Mutating a nanobody against a ubiquitin-like protein

The target, a ubiquitin-like protein from Bilateria: MSSSVPADMINLRLILVSGKTKEFLYSPNDSAADIAKHVYDNWPMDWEEEQVSSPNILRLIYQGRFLHGNVTLGALKLPLGKTTVMHLVARETLPEPNSQGQRNREKTGESNCCVIL

The starting nanobody: QVQLQESGGGLVQPGGSLRLSCAASGSISSLLFVGWYRQPPGKQREWVATIFRNGVINYADSVKGRFAISRDNAKNTVYLQMNDLKPEDTAVYYCNALTEYELSWGQGTQVTVSS

Structure prediction before any mutation:
Amino acid sequence: MSSSVPADMINLRLILVSGKTKEFLYSPNDSAADIAKHVYDNWPMDWEEEQVSSPNILRLIYQGRFLHGNVTLGALKLPLGKTTVMHLVARETLPEPNSQGQRNREKTGESNCCVIL
Amino acid sequence: QVQLQESGGGLVQPGGSLRLSCAASGSISSLLFVGWYRQPPGKQREWVATIFRNGVINYADSVKGRFAISRDNAKNTVYLQMNDLKPEDTAVYYCNALTEYELSWGQGTQVTVSS
Repeated sequence: MSSSVPADMINLRLILVSGKTKEFLYSPNDSAADIAKHVYDNWPMDWEEEQVSSPNILRLIYQGRFLHGNVTLGALKLPLGKTTVMHLVARETLPEPNSQGQRNREKTGESNCCVIL
Repeated sequence: QVQLQESGGGLVQPGGSLRLSCAASGSISSLLFVGWYRQPPGKQREWVATIFRNGVINYADSVKGRFAISRDNAKNTVYLQMNDLKPEDTAVYYCNALTEYELSWGQGTQVTVSS
């Protein structure tokens, strides 16, 4: 397996809430939902304790924000040929926020705005 | 939901140290992780370090060996010890936490490294 990242690809280092990590290669055209599906379909053997029942509950967190499923890696302006770290978590649809503790809302650029959190 | 408040920022000379605190309004033992992020002047926010509920820690390559994240469950506080500080570490530092329901953010604390 190559130790370098192809110049036209993005290497995602995904970190689970267990702290386990794995790297996957994607193109700028891959969306967060595409990535979730791909990871689900290619679930690493050493992640068996973290296995989920559906790709639909996987969420990516980039720079502390949940990514909306239709956001592409290209829209995030991630550097090609480099490694980017994201967290991968299992989340069902969150309840509507009425919480007084909620302070931050995630927002995507020109694509879709991610509703927090 | 949990509320977070950072503290411990300040002005420090290169090579110096600071310890940041992220105090939570509720039990940190229920948090799936607590992370530190920073936003340098005029730049996008970047990840620094994460401590997970099971105690595993991950660091960004740029701070590995100089920064140490830790937590004190009894005080509901996560710390970021920053050593050998460099001018490029100048930023507003934020903590966040993932609960079962949402990501929560603190309001940030300024760290300035300059002679």

The site spans target strands carrying Ile15, Ile61, Val85, His87 and Val89, and loops carrying Val17 to Gly19, Gln63 to Phe66, and Arg91. The binder meets it with all three CDR loops and several framework residues. Numbering is sequential along each chain rather than by an antibody scheme.

All structures and outcomes here are computed predictions, not laboratory measurements. Each round mutates the reference, the best design so far, which begins as the starting nanobody. Mutated residues belong to the binder, and the partners they touch belong to the target.

Q: In CDR2, Thr50 hydrogen-bonds to His87, while Leu103 in CDR3 rests against Ile61, Arg65 and Phe66. What do Thr50Asn and Leu103Ile do?

A: They are expected to reduce affinity. Asn50 keeps the bond and Ile103 adds Gly64, but the binder shifts and its Phe33 leaves Ile61. The contacts do not single out either mutation.

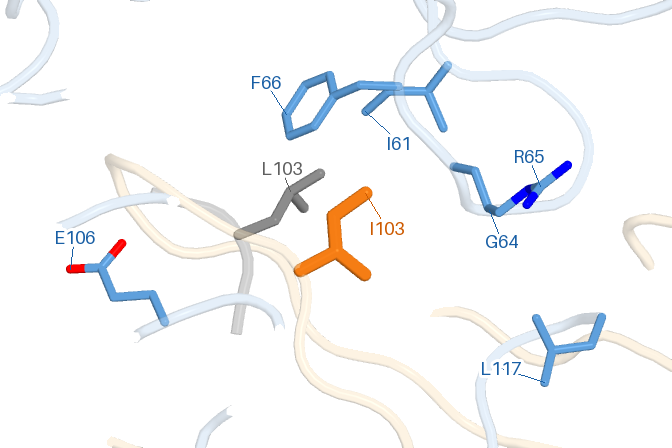
Leu103Ile near target Ile61, Gly64, Arg65 and Phe66, with the old side chain gray, the new one orange and target residues blue. Here and below, any dashes link polar atoms that lie close in one sampled model; the description keeps to bonds found in a majority of the models.

Q: Asn54 in CDR2 bonds to the Ser18 backbone, and the backbone of Glu100 in CDR3 bonds to Arg91. How do Asn54Gln and Glu100Tyr fare?

A: The pair is predicted to destabilize the complex. The pose moves, Gln54 finds no lasting partner and Tyr100 only grazes Leu94. Losing both hydrogen bonds is the likely cost.

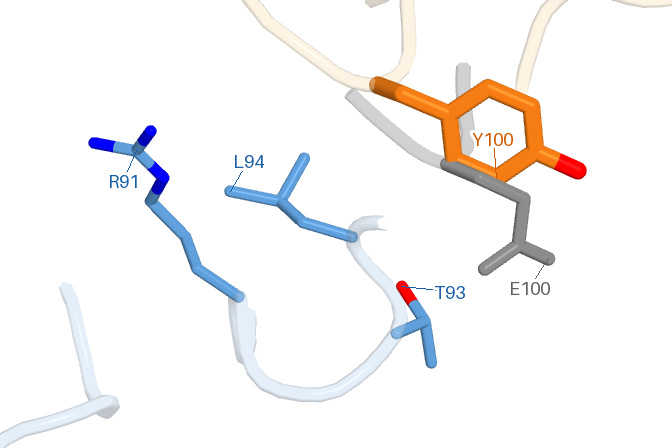
Glu100Tyr near target Arg91, Thr93 and Leu94.

Q: Phe52 in CDR2 lies against Ile15, Leu16, Val17, Gly19 and His87, near the bond from Asn54 to Ser18. What follows from Phe52Tyr with Asn54Arg?

A: Affinity is expected to fall sharply, and no reliable binding pose emerges. A long, charged arginine may be a poor substitute for a short amide, though the two effects cannot be separated here.

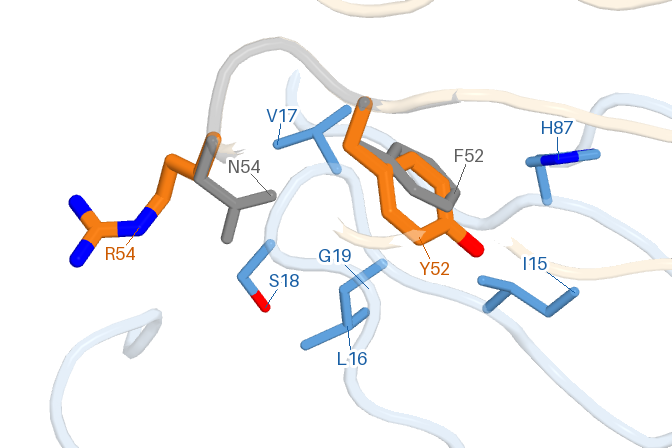
Phe52Tyr and Asn54Arg overlaid on the earlier pose, near target Ile15 to Gly19 and His87.

Q: Phe52 covers the stretch around Val17, and Leu103 touches Ile61, Arg65 and Phe66. What about Phe52Ala with Leu103His?

A: This is predicted to destabilize the complex. In a shifted pose, Ala52 just brushes Val17 and His103 retains only Arg65. A methyl group probably leaves bare much of the surface the ring covered.

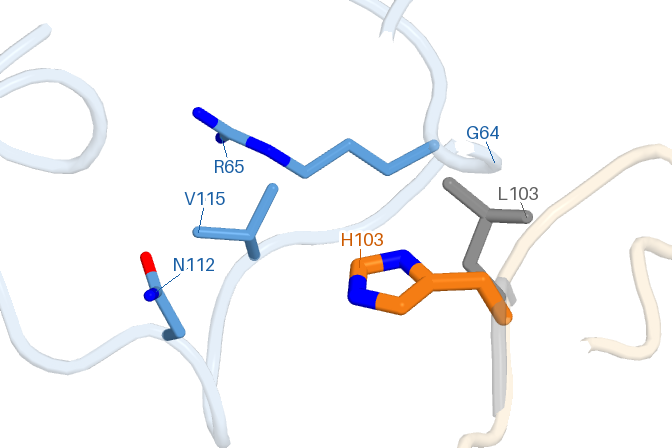
Leu103His near target Gly64 and Arg65, with the old binder overlaid on the new pose.

Q: Leu103 sits on Ile61, Arg65 and Phe66. What does Leu103Phe do alone?

A: It is expected to reduce affinity. Phe103 keeps those partners and adds Gly64, but the binder moves. Extra bulk seems unhelpful beside this loop, even when it touches more of the target.

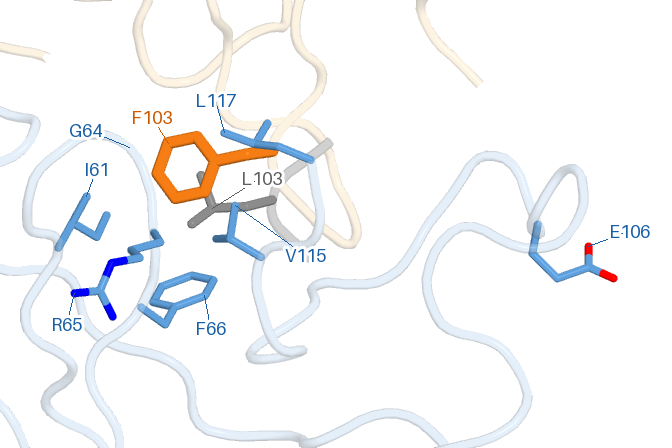
Leu103Phe near target Ile61 and Gly64 to Phe66.

Q: Val56 in CDR2 touches Gly19, and Leu103 meets Ile61, Arg65 and Phe66. What happens with Val56Lys and Leu103Asn?

A: They are expected to enhance affinity, and this design becomes the reference. Lys56 still touches Gly19, while Asn103 hydrogen-bonds to the Gly64 backbone. As the pose shifts, the binder's Trp105 gives up its own bond to that backbone. A small amide may suit this loop, although Lys56 could share the credit.

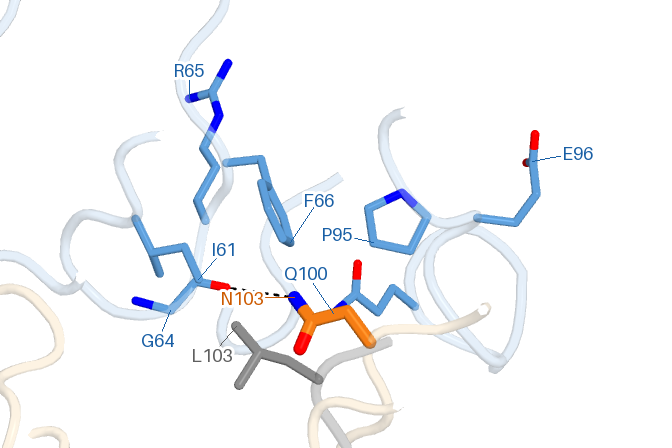
Leu103Asn near target Ile61 and Gly64 to Phe66.

Q: Phe33 in CDR1 now contacts Val17 and His87, both of which Phe52 also touches. What comes of Phe33Thr with Phe52Asp?

A: The complex is predicted to be greatly destabilized, with no trustworthy pose. Replacing both rings with small polar groups probably strips away the hydrophobic cover of this patch.

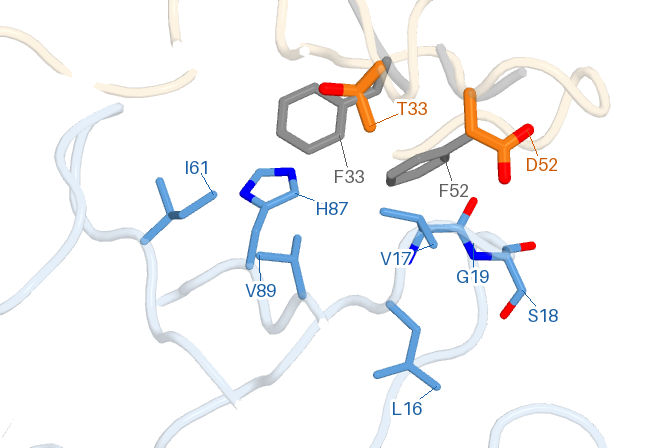
Phe52Asp and Phe33Thr overlaid on the earlier pose, near target Val17, Gly19 and His87.

Q: In CDR3, Leu98 leans on Phe66, and Tyr101 skims Arg91, Pro95 and Glu96. How do Leu98Ile and Tyr101His compare?

A: A large reduction in affinity is expected. Ile98 meets Gly64 instead of Phe66, His101 just skims Pro95, and the binder's Thr99 loses its backbone bond to Arg91 as the pose changes. Isoleucine branches nearer the backbone, which may reposition the loop.

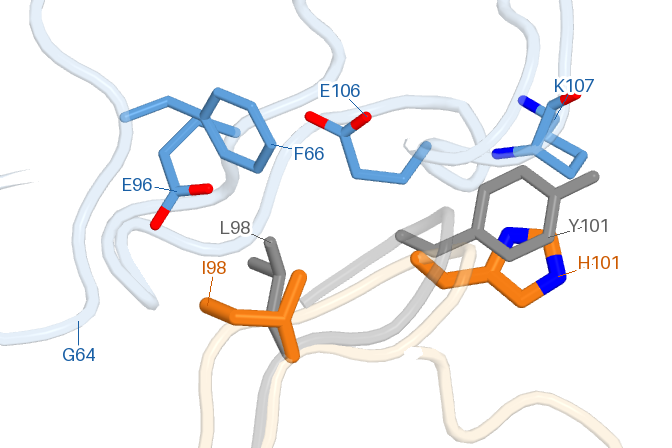
Leu98Ile and Tyr101His near target Gly64, Phe66 and Glu96, with the old binder overlaid on the new pose.

Q: Phe33 touches Val17 and His87, and Lys56 touches Gly19. What is the effect of Phe33Glu and Lys56Ala?

A: They are predicted to destabilize the complex severely. Glu33 keeps only His87, and Ala56 hardly reaches Ser18 or Gly19. A carboxylate is probably costly on this largely nonpolar patch, and the shortened side chain at 56 may add to the loss.

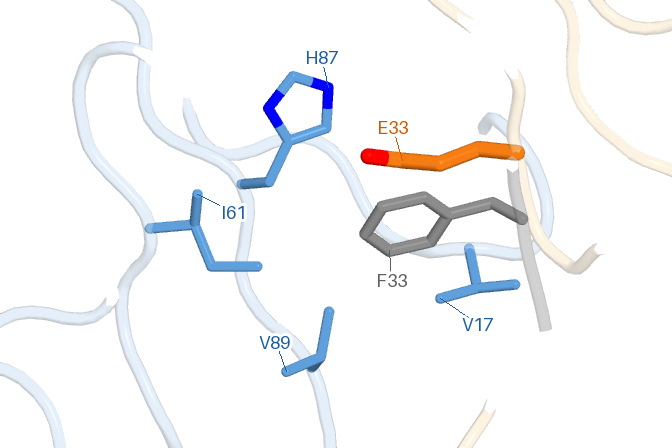
Phe33Glu near target Val17, Ile61, His87 and Val89.

Q: Tyr101 makes only glancing contact with Arg91, Pro95 and Glu96. What does Tyr101Glu do?

A: It is predicted to stabilize the complex and joins the reference. Glu101 only grazes Arg91, so direct contacts do not explain the gain. Longer-range attraction between the acid and that arginine is one possibility.

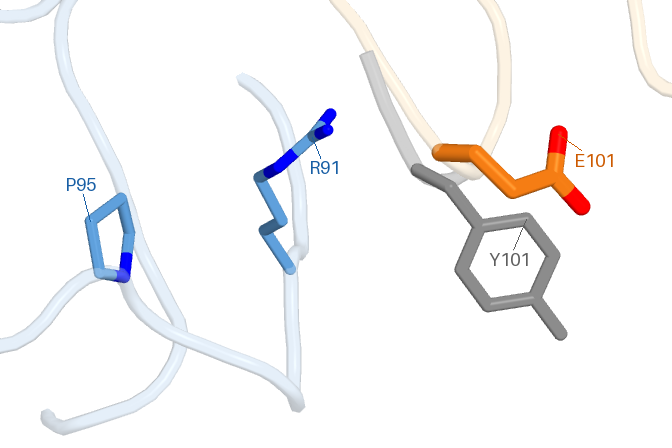
Tyr101Glu near target Arg91 and Pro95.

Q: Leu98 rests on Phe66, and the Glu100 backbone bonds to Arg91. What results from Leu98Glu with Glu100Asp?

A: They are expected to reduce affinity greatly. Glu98 forms a salt bridge with Arg91 but abandons Phe66, and Asp100 loses the backbone bond. The new charge pair apparently cannot repay those losses.

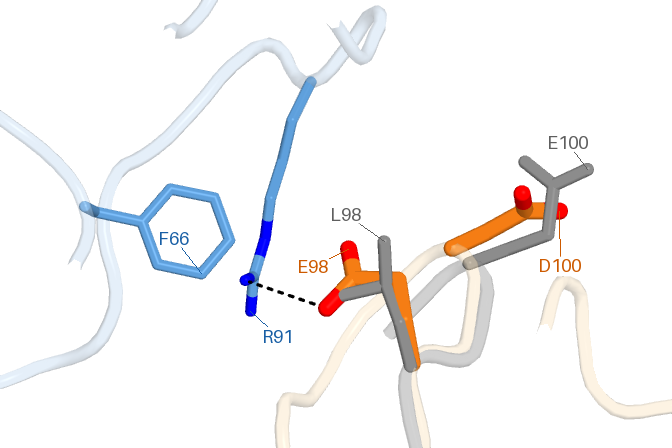
Leu98Glu and Glu100Asp near target Phe66 and Arg91, with the old binder overlaid on the new pose.

Q: Phe33 lies on Val17 and His87, and Asn54 bonds to the Ser18 backbone. How does Phe33Leu with Asn54Lys fare?

A: Strong destabilization of the complex is predicted. The binder shifts, Leu33 scarcely meets His87 and Lys54 has no consistent partner. As with glutamine, a longer side chain at 54 seems unable to reproduce the bond to Ser18.

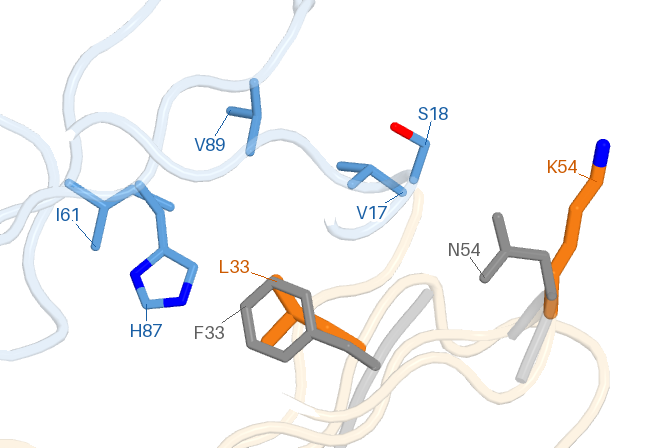
Phe33Leu and Asn54Lys near target Val17, Ser18 and His87.

Q: Phe33 and Phe52 share Val17 and His87, with Phe52 also reaching Ile15, Leu16 and Gly19. What do Phe33Met and Phe52Tyr do together?

A: They are expected to enhance affinity, and both enter the reference. Met33 lies against His87. Tyr52 keeps most of the ring's contacts and hydrogen-bonds to His87, which the binder's Thr50 releases, while the binder's Asn58 gains a bond to the Gly19 backbone. Flexible methionine may make room for the hydroxyl, though neither mutation is tested alone. The result also points to Arg54 as the likelier problem in the earlier Phe52Tyr design.

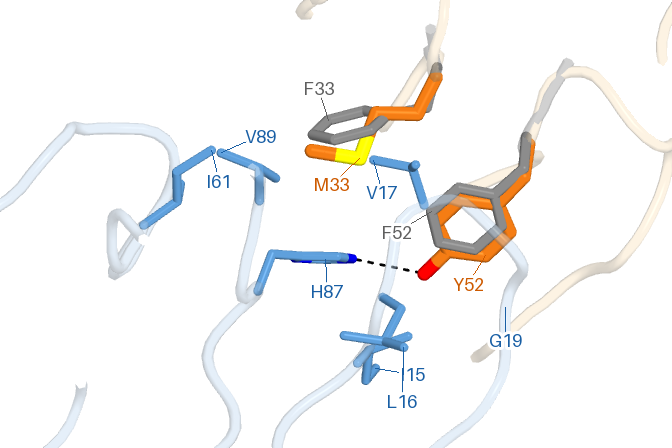
Phe52Tyr and Phe33Met near target Ile15, Val17, Gly19 and His87.

Q: Leu32 in CDR1 brushes Val17, while Tyr52 covers Ile15, Val17 and Gly19 and bonds to His87. What about Leu32Tyr with Tyr52Met?

A: Expected affinity drops steeply. Tyr32 remains peripheral, Met52 holds only Val17, and the binder's Asn58 loses its Gly19 bond, although its Thr50 regains His87. A flexible chain probably cannot replace the flat ring.

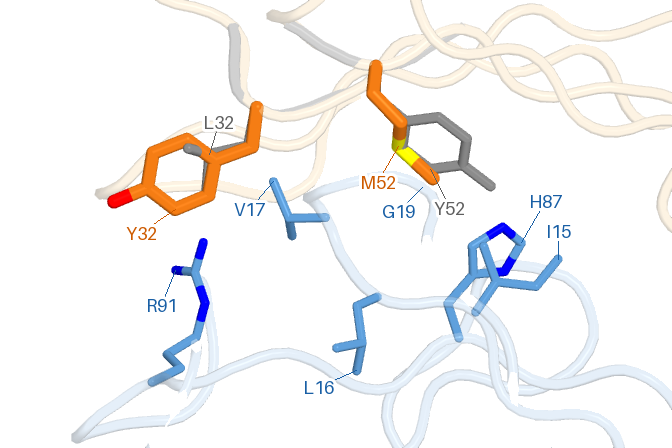
Tyr52Met and Leu32Tyr near target Ile15, Val17, Gly19 and His87, with the old binder overlaid on the new pose.

Q: Tyr52 bonds to His87, and Asn103 bonds to the Gly64 backbone while now also touching Phe66. What follows from Tyr52Arg and Asn103Thr?

A: They are predicted to destabilize the complex greatly, leaving no dependable pose. Arginine may fit poorly between Ile15 and Val17, but without contacts to inspect, the cause is uncertain.

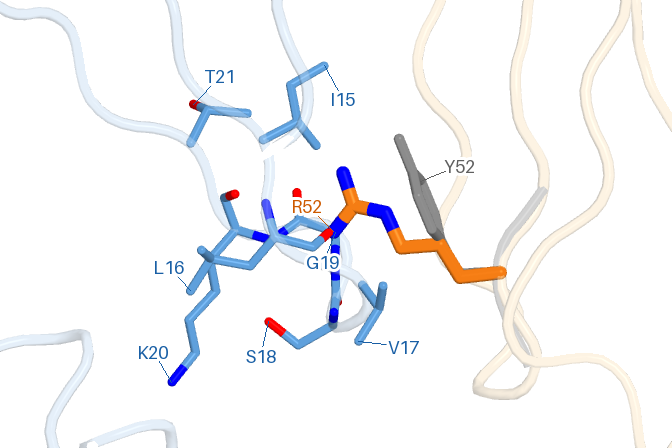
Tyr52Arg overlaid on the earlier pose, near target Ile15 to Thr21.

Q: Tyr52 spans Ile15, Val17, Gly19 and His87, and Leu98 contacts Phe66. How do Tyr52Thr and Leu98Phe perform?

A: Affinity is expected to be much reduced. Thr52 touches Val17 and bonds to its backbone, and Phe98 spreads over Ile61, Gly64 and Phe66. However, the pose shifts, the binder's Asn54 loses Ser18 and its Asn103 leaves Phe66. The missing ring at 52 and added bulk at 98 may both contribute.

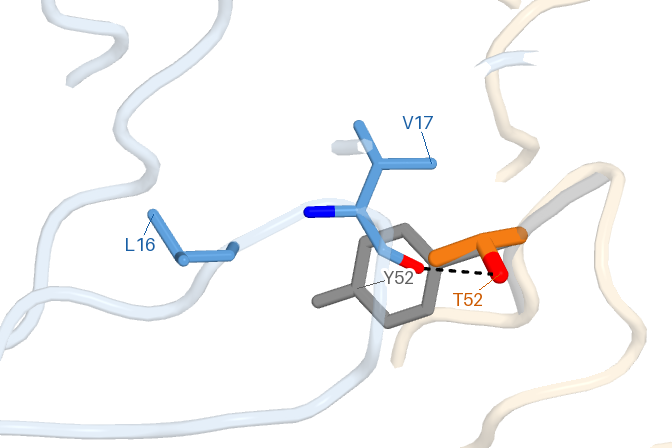
Tyr52Thr near target Leu16 and Val17, with the old binder overlaid on the new pose.

Q: Tyr52 lies over the Val17 stretch and bonds to His87, and Asn103 engages Gly64 and Phe66. What do Tyr52His and Asn103Asp do?

A: Predicted affinity is essentially unchanged, so the reference stays. His52 contacts Val17, Ser18 and Gly19 and bonds to the Leu16 and Val17 backbones, while the binder's Thr50 regains His87. Asp103 only brushes its neighbours. A polar ring appears workable at 52, though gains there may mask losses at 103.

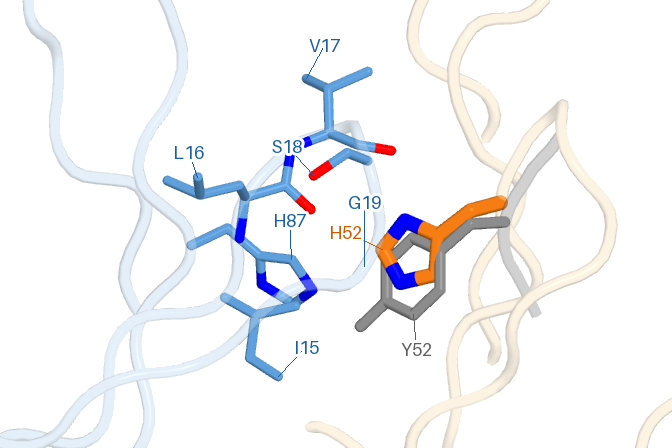
Tyr52His near target Ile15 to Gly19 and His87.

The best design overall carries Phe33Met, Phe52Tyr, Val56Lys, Tyr101Glu and Leu103Asn. Its interface is modelled with confidence, and it is expected to enhance affinity greatly over the start.

Its sequence: QVQLQESGGGLVQPGGSLRLSCAASGSISSLLMVGWYRQPPGKQREWVATIYRNGKINYADSVKGRFAISRDNAKNTVYLQMNDLKPEDTAVYYCNALTEEENSWGQGTQVTVSS

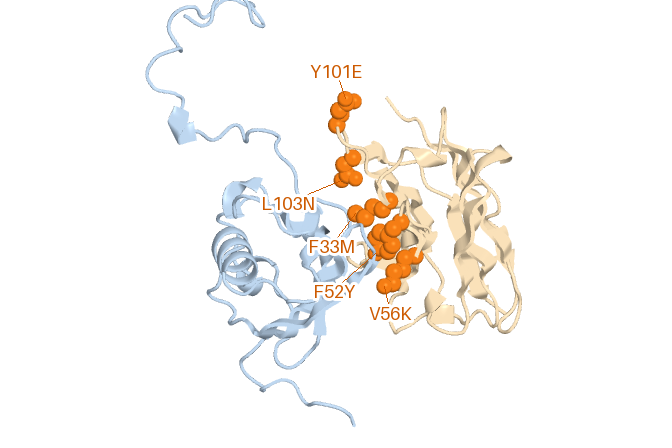
The final complex, with the target pale blue, the binder pale orange and side chains that differ from the start as orange spheres.

For this target, the predictions favor an aromatic ring at binder position 52, over Val17 and Gly19, with tyrosine also able to bond to His87. Around it they favor nonpolar methionine at 33, short asparagine at 54 for the Ser18 backbone, and lysine at 56. In CDR3 they favor leucine at 98 against Phe66, glutamate at 100 and 101 with backbone bonds from 99 and 100 to Arg91, and asparagine at 103 for the Gly64 backbone.

The binder's framework supports these through Trp47 on Ile15, Val85 and His87, through Tyr37, Arg45 and Trp105 along Gln63 and Gly64, and through a salt bridge from Asp61 to Arg13. These residues are never varied, so their preferences are untested.

The predictions argue against non-aromatic residues at 52, longer side chains at 54, an acid at 33, replacing Leu98, and extra bulk at 103. Most of these lessons come from paired mutations, so they remain inferences about the individual positions.